Antibody variants against an Spx/MgsR family regulator

The surface covered by this antibody Fv was mostly helical. It belonged to a gammaproteobacterial transcriptional regulator of the Spx/MgsR family, and took in a helix near the N terminus, the loop following it and a helix toward the C terminus.

Target sequence: MQSFLYGIPNCDTVRKARTWLEQAQIPYTFYDIRTQGLSADLIQTWIALFGWQALVNKRSTTWRQLTDAQKADLNEQTLIPLLIEYPTLLKRPLYQDTQGGLLGFQAQQWQAYFANHQEKHPSI

Starting Fv: VH: EVQLVQSGAEVKKPGSSVKVSCKASGYTSTIANYSWVRQAPGQGLEWMGVINTGIDKTNYAQKFQGRVTITADESTSTAYMELSSLRSEDTAVYYCARFDFLSDQGRPYWGQGTLVTVSS VL: NFMLTQPHSVSESPGKTVTISCTRSSGNIGDSTVQWYQQRPGSAPTTVIYENKNRPSGVPDRFSGSIDSSSNSASLTISGLKTEDEADYYCQSYDTSGSTWVFGGGTKLTVL

Folding the sequences together gives this model.
């Protein structure tokens, strides 16, 4: 079973999510989106999972520097090259497993997500 | 502030079991981890295992698998650690640590420790 | 499965600065968060650093934590040393593949 947490290691909300997962005993692989980069295939998976509009970090410098025309032209196809070029435009942390995912860290939302997962595999 | 109070010191014979309690107070959420960590005399800290009360899931360090049982009673806000088949090398101070999954705090709180002495 | 290695002991004079290292044996130090605990003789551990560099309320800002990917290590730095800082210090991280706690061996800090 593969689960990933995507983000930037020095981001406060990413670190909080990592501690939360570690304490919850939820296995995950950390993926540093700036040093490892993003692929179109990965972004398309996230668009299918969350919708393209949810992926955009509207608090980023990149978002604030987009022109009105660029924002009007933004869609699931035009977002992909922007995220590849500017990974910080991605809303983070992004958690993904085989059953779904979570976008942005909120403790109550994350607790509800994992409480709905029924894991029958015993701990060793 | 969160406080954890553990049960008192115990003296046990080899082959017996011990059950240590850890009562939490001053918290805002019942959904938490209780981890158990021990420290033998003159030694470092050793993680034993954890219970997540939100999903009722336990995980034990491989060294203790089969001898340790960690439980929690949400009605009394108390976690328990039971270690069976005791040996002299199980002599240690046993600590509980609680992490609140819904708090803004990102760290566990520690109990005062419980000395368990195993001697013939 | 990895180990965290700390020096067995360090010493330094009051008012000076000490750094305690915590080196991860395999995988990357950045794969999980790092915590630091202070333990005075006869007392329970208390958290002085969590999530790599955060201080709990009541911990002085002369305590700081850092991560160094090039040496695969974390560090606890204590500036303006006081005699009350004399204690054992443990780093701790998580093995995210098995979701277990991993402690360093501990470092005895002596303030001379």
């Amino acid at each position: 079973m593969q689960s990933f947490l995507y983000g930037i290691p020095n981001c406060d909300t990413v670190r909080k999510a990592r501690t939360w997962l570690e304490q919850a005993q939820i296995p995950y692989t950390f993926y540093d989106i700036r040093t490892q980069g993003l692929s179109a295939d990965l972004i398309q998976t996230w668009i299918a999972l969350f919708g393209w509009q949810a992926l955009v970090n509207k608090r980023s410098t990149t978002w604030r520097q987009l022109t009105d025309a660029q924002k009007a032209d933004l869609n699931e196809q035009t977002l992909i090259p922007l995220l590849i070029e500017y990974p910080t435009l991605l809303k983070r942390p992004l958690y993904q497993d085989t059953q779904g995912g979570l976008l942005g860290f909120q403790a109550q939302q994350w607790q509800a997500y994992f409480a709905n997962h029924q894991e029958k595999h015993p701990s060793i | 502030e969160v406080q954890l109070v553990q049960s008192g010191a115990e003296v046990k014979k080899p082959g017996s079991s011990v059950k240590v309690s850890c009562k939490a107070s001053g918290y805002t959420s019942t959904i938490a981890n209780y981890s158990w960590v021990r420290q033998a005399p003159g030694q470092g800290l050793e993680w034993m295992g954890v219970i997540n009360t939100g999903i009722d899931k336990t995980n034990y360090a491989q060294k203790f698998q089969g001898r340790v049982t960690i439980t929690a009673d949400e009605s009394t806000s108390t976690a328990y650690m039971e270690l069976s088949s005791l040996r002299s090398e199980d002599t240690a101070v046993y600590y509980c640590a609680r992490f609140d999954f819904l708090s803004d705090q990102g760290r566990p709180y520690w109990g005062q420790g419980t000395l368990v002495t195993v001697s013939s | 499965n990895f180990m965290l290695t700390q020096p067995h002991s360090v010493s330094e004079s009051p008012g000076k600065t000490v750094t305690i290292s915590c080196t991860r044996s395999s995988g990357n130090i950045g794969d999980s968060t790092v915590q630091w605990y202070q333990q005075r003789p006869g007392s329970a551990p208390t958290t002085v650093i969590y999530e790599n560099k955060n201080r709990p309320s009541g911990v002085p800002d002369r305590f700081s934590g850092s991560i160094d990917s090039s040496s695969n290590s974390a560090s606890l730095t204590i500036s303006g040393l006081k005699t009350e800082d004399e204690a054992d210090y443990y780093c701790q991280s998580y093995d995210t593949s098995g979701s277990t706690w991993v402690f360093g061996g501990g470092t005895k800090l002596t303030v001379l």

The first helix presented R15, K16, R18, T19, W20, E22, Q23 and A24, the loop added Q25, I26 and Y28, and the later helix offered A107, Q108, Q111, F114 and A115. Antibody residues are marked heavy or light throughout, unmarked residues are the target's, and numbering is sequential along each chain. All structures and binding effects here were inferred by computation, and none was observed experimentally. Each design was made from the best one so far, called the baseline.

The first design carried heavy F101H in CDR-H3, where the phenylalanine lay against W20, Q23 and A24 and its backbone hydrogen-bonded to W20. Predicted affinity after the edit was essentially unchanged, so the starting Fv remained the baseline. Histidine kept the same contacts, suggesting that a more polar ring could do the same job.

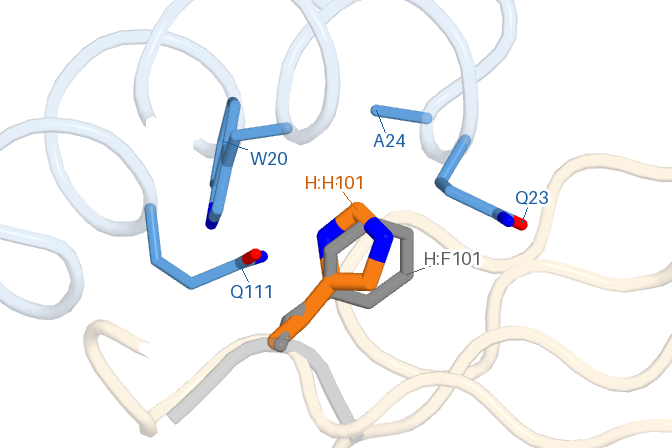
Heavy F101H beside W20, Q23, A24 and Q111, with the old side chain gray, the new one orange and target residues blue. The close-ups each come from a single predicted structure, whose polar contacts are dashed; the text counts only contacts that most of the models share.

The next design combined heavy G106L in CDR-H3 with light S32E in CDR-L1. The glycine had grazed T19, and the serine R18, E22 and Y28. Together the edits yielded a looser predicted binder and were dropped. The variant could not be placed reliably. Added bulk in the heavy loop or an acid near E22 might have been responsible.

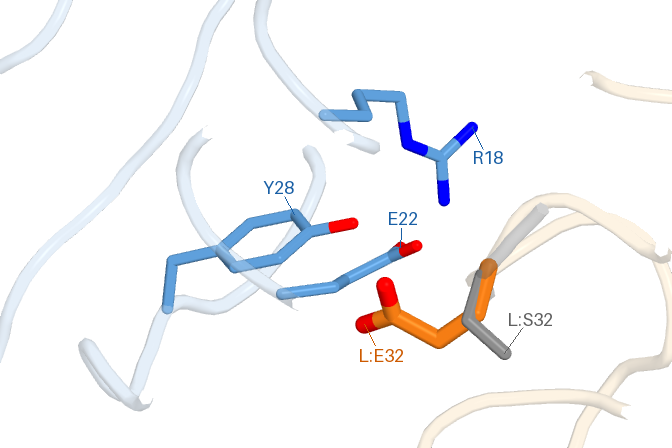
Light S32E laid onto the baseline pose, near R18, E22 and Y28.

Light T33K replaced a CDR-L1 threonine that rested on R18 and E22 and hydrogen-bonded to T19 and E22. By the model's account, it likely diminished binding, and the threonine stayed. No dependable pose emerged, but a long lysine probably could not reproduce the close hydrogen bonding of a short hydroxyl side chain, even with a glutamate nearby.

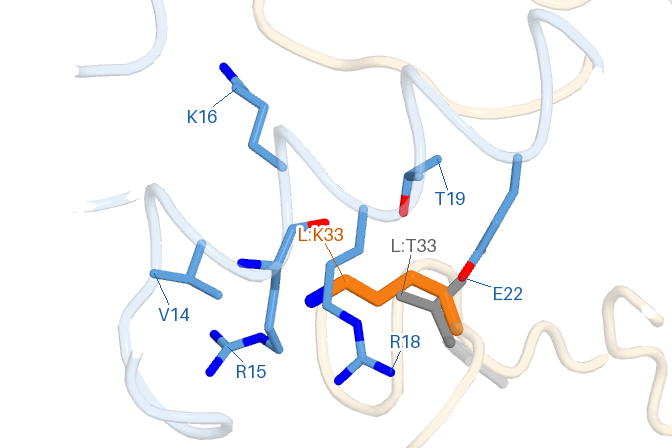
Light T33K superimposed on the baseline pose, with R15, K16, R18, T19 and E22.

Heavy N52D put an acid in CDR-H2, where the asparagine had just reached A24 and Q25. Modelled with the target, the variant was seemingly a weaker binder and was set aside. Its pose was uncertain. One possible reason is that aspartate, unlike asparagine, has no side-chain donor to offer nearby backbone carbonyls.

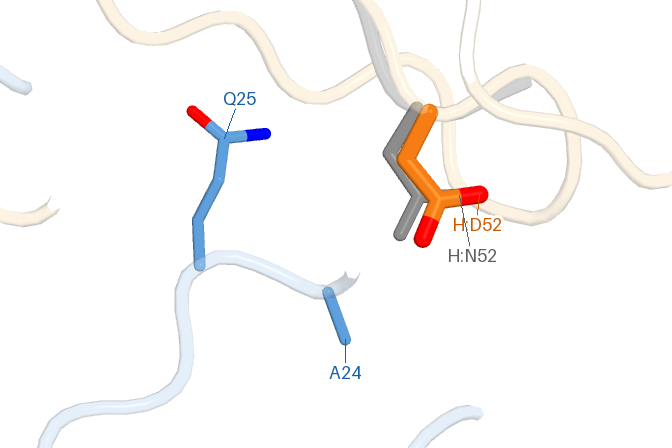
Heavy N52D placed on the baseline pose, next to A24 and Q25.

Light T96N changed a CDR-L3 threonine that sat against E22 and Y28. With this edit the modelled complex seemed far more tightly bound, and it became the baseline. The asparagine touched Y28 but no longer E22, and light S99 lost its hydrogen bond to the Q25 backbone. These contacts did not explain the gain, though an unbranched polar residue may have suited the loop better.

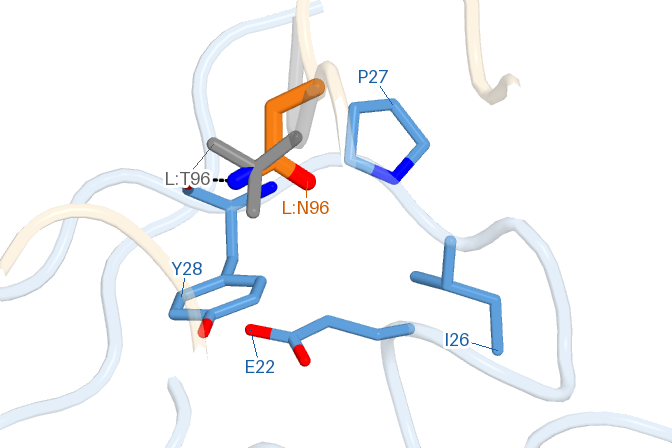
Light T96N with E22, I26, P27 and Y28.

Heavy F99A removed a CDR-H3 ring that lay on T19 and Q23. Afterwards the Fv was predicted to hold the target about as tightly as the baseline, which stood. Alanine only brushed Q23, while heavy N52 and heavy G54 gained hydrogen bonds and heavy N33 and light T33 lost some. The ring appeared dispensable, perhaps because its neighbours adjusted.

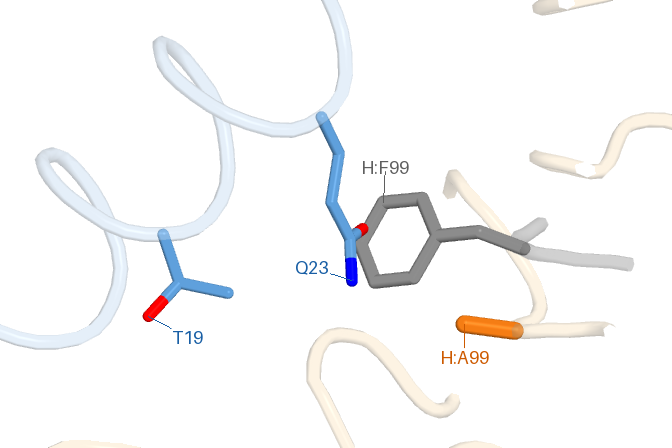
Heavy F99A opposite T19 and Q23.

Heavy F101L exchanged the ring on W20, Q23 and A24 for an aliphatic side chain. Computed affinity was greatly improved, and the edit joined light T96N in the baseline. Leucine preserved the packing and the backbone bond to W20, while heavy N52 and heavy K57 now hydrogen-bonded to the backbones of A24 and Q25, respectively. Its shape may have fitted better than either flat ring, letting CDR-H2 settle against the end of the helix.

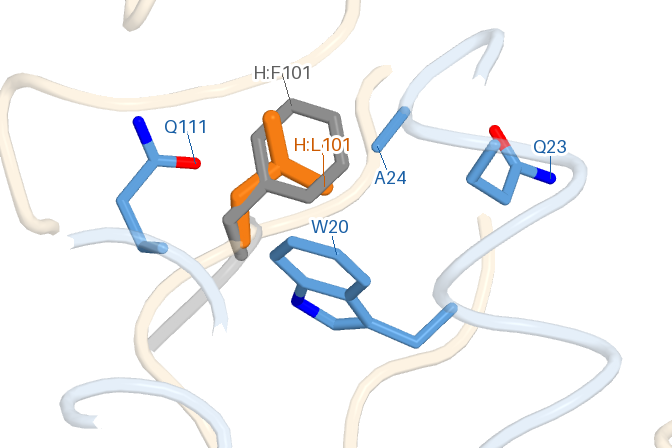
Heavy F101L among W20, Q23, A24 and Q111.

Light E51V altered a CDR-L2 glutamate that stretched along R15, K16 and T19, with a backbone hydrogen bond to R15. It yielded a binder predicted to be equivalent to the baseline and was not kept. Valine reached only R15, but light K53 gained a hydrogen bond to N10 and heavy I55 met A115 and Q118, which may have offset the loss.

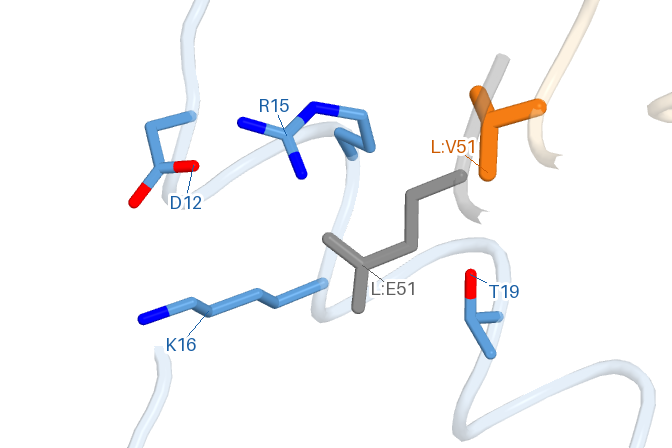
Light E51V near D12, R15, K16 and T19.

Heavy L101P replaced the leucine covering W20, Q23 and A24. According to the model, it likely diminished binding a great deal, so leucine stayed. Proline held on to W20, backbone bond included, but gave up Q23 and A24. Further along CDR-H3, heavy D104 lost a hydrogen bond to the A107 backbone and heavy Q105 its bond to K16. Proline probably both underfilled the site and constrained the loop.

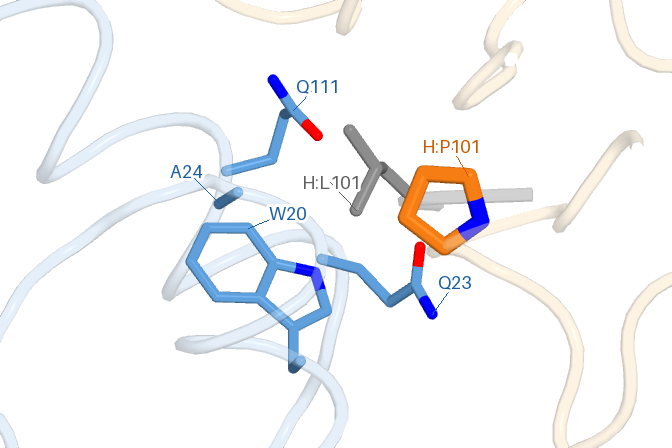
Heavy L101P with W20, Q23, A24 and Q111.

Heavy N52Y came paired with light W101L in CDR-L3. The asparagine had bonded to the A24 backbone, and the tryptophan had skimmed Q23. The modelled variant was seemingly a much weaker binder, and neither edit was retained. Tyrosine lay against A24 and Q111 and hydrogen-bonded to Q111 instead, while the leucine made no consistent target contact. Either the lost backbone bond or a gap left by the tryptophan could have been the cause.

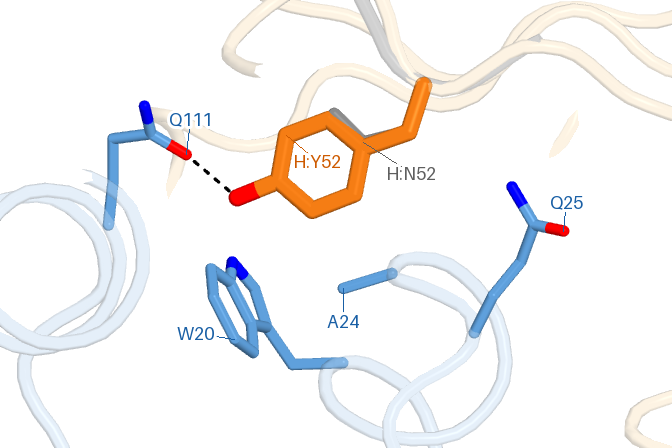
Heavy N52Y alongside W20, A24, Q25 and Q111.

Light Y94F took the hydroxyl off a CDR-L3 tyrosine that contacted E22 and Q23 and hydrogen-bonded to the latter. The computed complex seemed just as tightly bound, leaving the baseline as it was. Phenylalanine rested on E22 and Q25 without the hydrogen bond, so that bond probably contributed little.

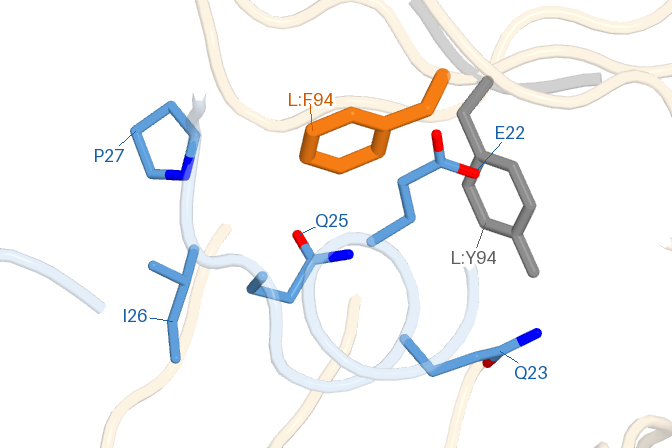
Light Y94F beside E22, Q23, Q25, I26 and P27.

Light E51R and light N96V together changed the glutamate along R15, K16 and T19 and the asparagine on Y28. The Fv was then expected to hold the target far more loosely than the baseline, and both edits were discarded. Arginine kept the glutamate's contacts and formed a salt bridge with D12, but brought positive charge close to K16. Valine still touched Y28, but was beta-branched like the earlier threonine. Repulsion, branching or both may have hurt.

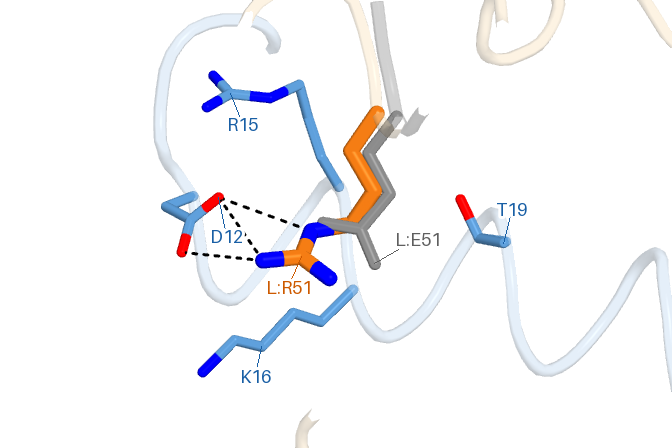
Light E51R with D12, R15, K16 and T19.

Heavy I55L changed a CDR-H2 residue in marginal contact with A24, I26, Q111, F114, A115 and Q118. Predicted affinity was about the same, and isoleucine remained. Leucine settled onto F114 and A115 and heavy N59 engaged Q25, but CDR-H3 lost contacts from heavy F99 to W20 and from heavy D104 to A107. It looked like an even trade.

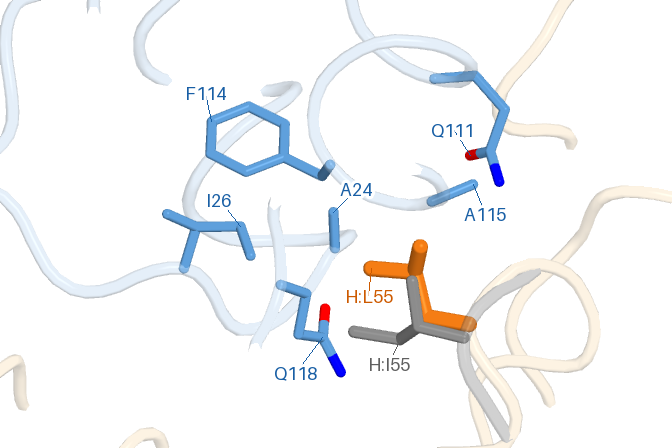
Heavy I55L among A24, I26, Q111, F114, A115 and Q118.

Light D31W replaced a CDR-L1 aspartate that bonded to R18 through its backbone. This yielded a looser binder in the prediction and was not carried forward. The backbone bond survived, but tryptophan found no packing of its own on the target. Losing a negative charge near R18 may have mattered.

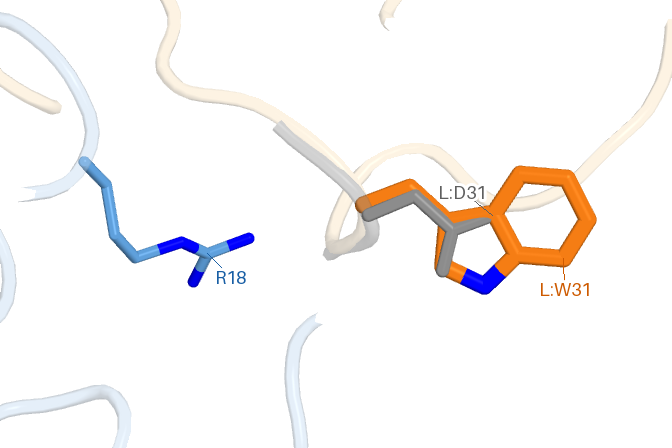
Light D31W next to R18.

Heavy T58H in CDR-H2 was combined with light S32E. The threonine had been at the fringe of Q25, and the serine at the fringe of R18, E22 and Y28. The model indicated that the pair likely diminished binding sharply, and the baseline held. Histidine stayed peripheral, the glutamate pressed against E22, and CDR-H3 lost contacts with W20, A107 and K16. Acid meeting acid was a plausible cause, though neither edit was tested alone.

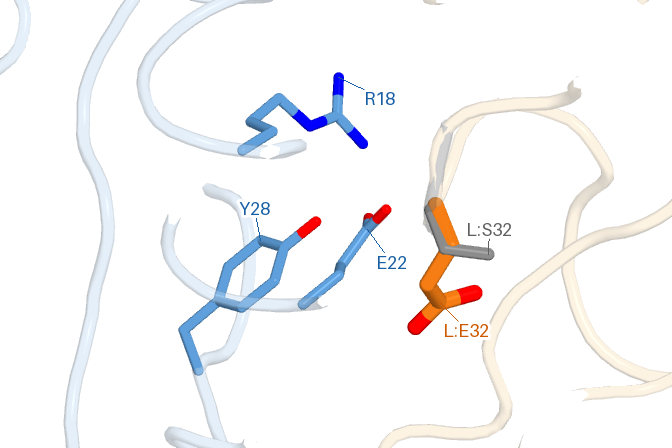
Light S32E with R18, E22 and Y28.

Light S32D changed the same serine, alongside light K53T at a CDR-L2 lysine that lay against R15 despite their like charges. In the modelled complex this variant was seemingly a far weaker binder, and it was set aside. Aspartate put its charge close to E22, threonine had no lasting hold on the target, and the same CDR-H3 contacts disappeared. Any relief of repulsion at R15 was apparently outweighed by lost packing there or new repulsion at E22.

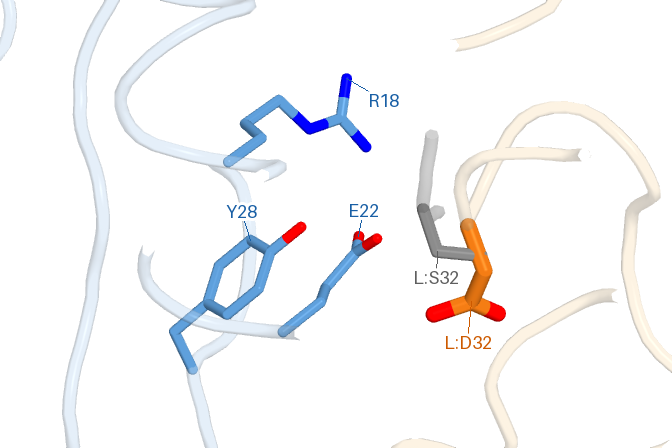
Light S32D near R18, E22 and Y28.

Heavy N33A and heavy L102M changed a CDR-H1 asparagine that hydrogen-bonded to the side chain and backbone of Q23, and a CDR-H3 leucine resting on Q108 and Q111. Afterwards the Fv was predicted to hold the target more tightly than the baseline, and both edits were kept. Alanine scarcely reached Q23, methionine retained the leucine's partners, and heavy N59 and the backbone of light S99 gained hydrogen bonds to Q25. A smaller residue by Q23 or a more flexible one on the later helix may have eased the fit, but the credit could not be divided.

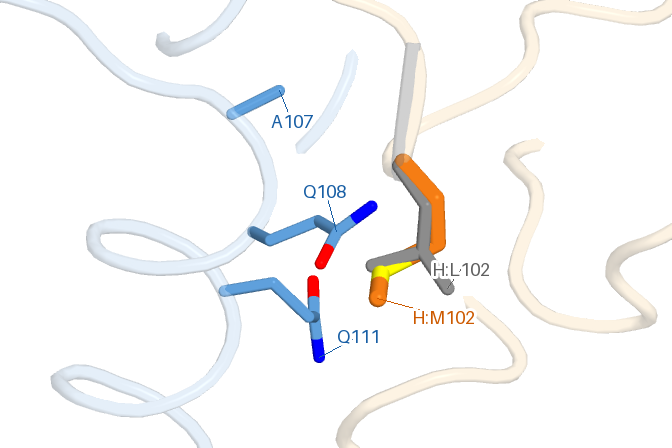
Heavy L102M against A107, Q108 and Q111.

That design was the best overall, with predicted binding far better than the starting Fv's. It carried heavy N33A, heavy F101L, heavy L102M and light T96N.

Final Fv: VH: EVQLVQSGAEVKKPGSSVKVSCKASGYTSTIAAYSWVRQAPGQGLEWMGVINTGIDKTNYAQKFQGRVTITADESTSTAYMELSSLRSEDTAVYYCARFDLMSDQGRPYWGQGTLVTVSS VL: NFMLTQPHSVSESPGKTVTISCTRSSGNIGDSTVQWYQQRPGSAPTTVIYENKNRPSGVPDRFSGSIDSSSNSASLTISGLKTEDEADYYCQSYDNSGSTWVFGGGTKLTVL

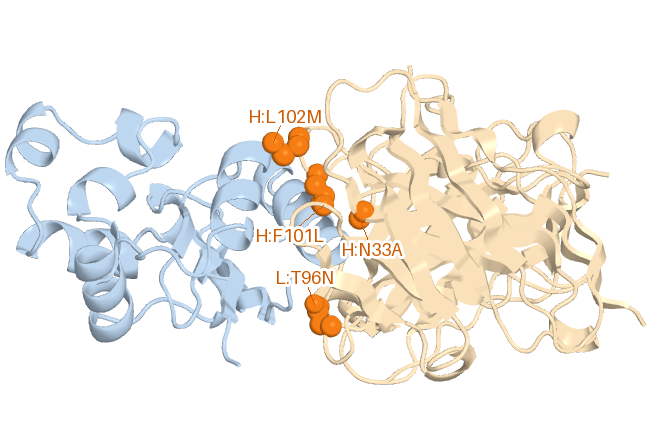
The whole final complex, with the target pale blue, the Fv pale orange and side chains that differ from the start as orange spheres.

The predictions favored leucine at heavy 101, against W20 and A24, over an aromatic ring or proline. They also favored asparagine over threonine at light 96, although it was not among the final design's firm contacts. Alanine at heavy 33 and methionine at heavy 102, the latter on Q108 and Q111, were supported only as a pair. Around these positions, the modelled interface relied on short, neutral hydrogen-bonding residues, with threonine at light 33 for T19 and E22 and asparagine at heavy 52 for the A24 backbone. CDR-H2 also held Q25, while light-chain backbone groups engaged R15 and R18.

There was predicted latitude for alanine at heavy 99, leucine at heavy 55, valine at light 51 and phenylalanine at light 94. The predictions went against proline at heavy 101, aspartate at heavy 52, lysine at light 33 and tryptophan at light 31. On the weaker evidence of paired edits, they also favored keeping acids out of light 32, beside E22, and positive charge out of light 51, beside K16.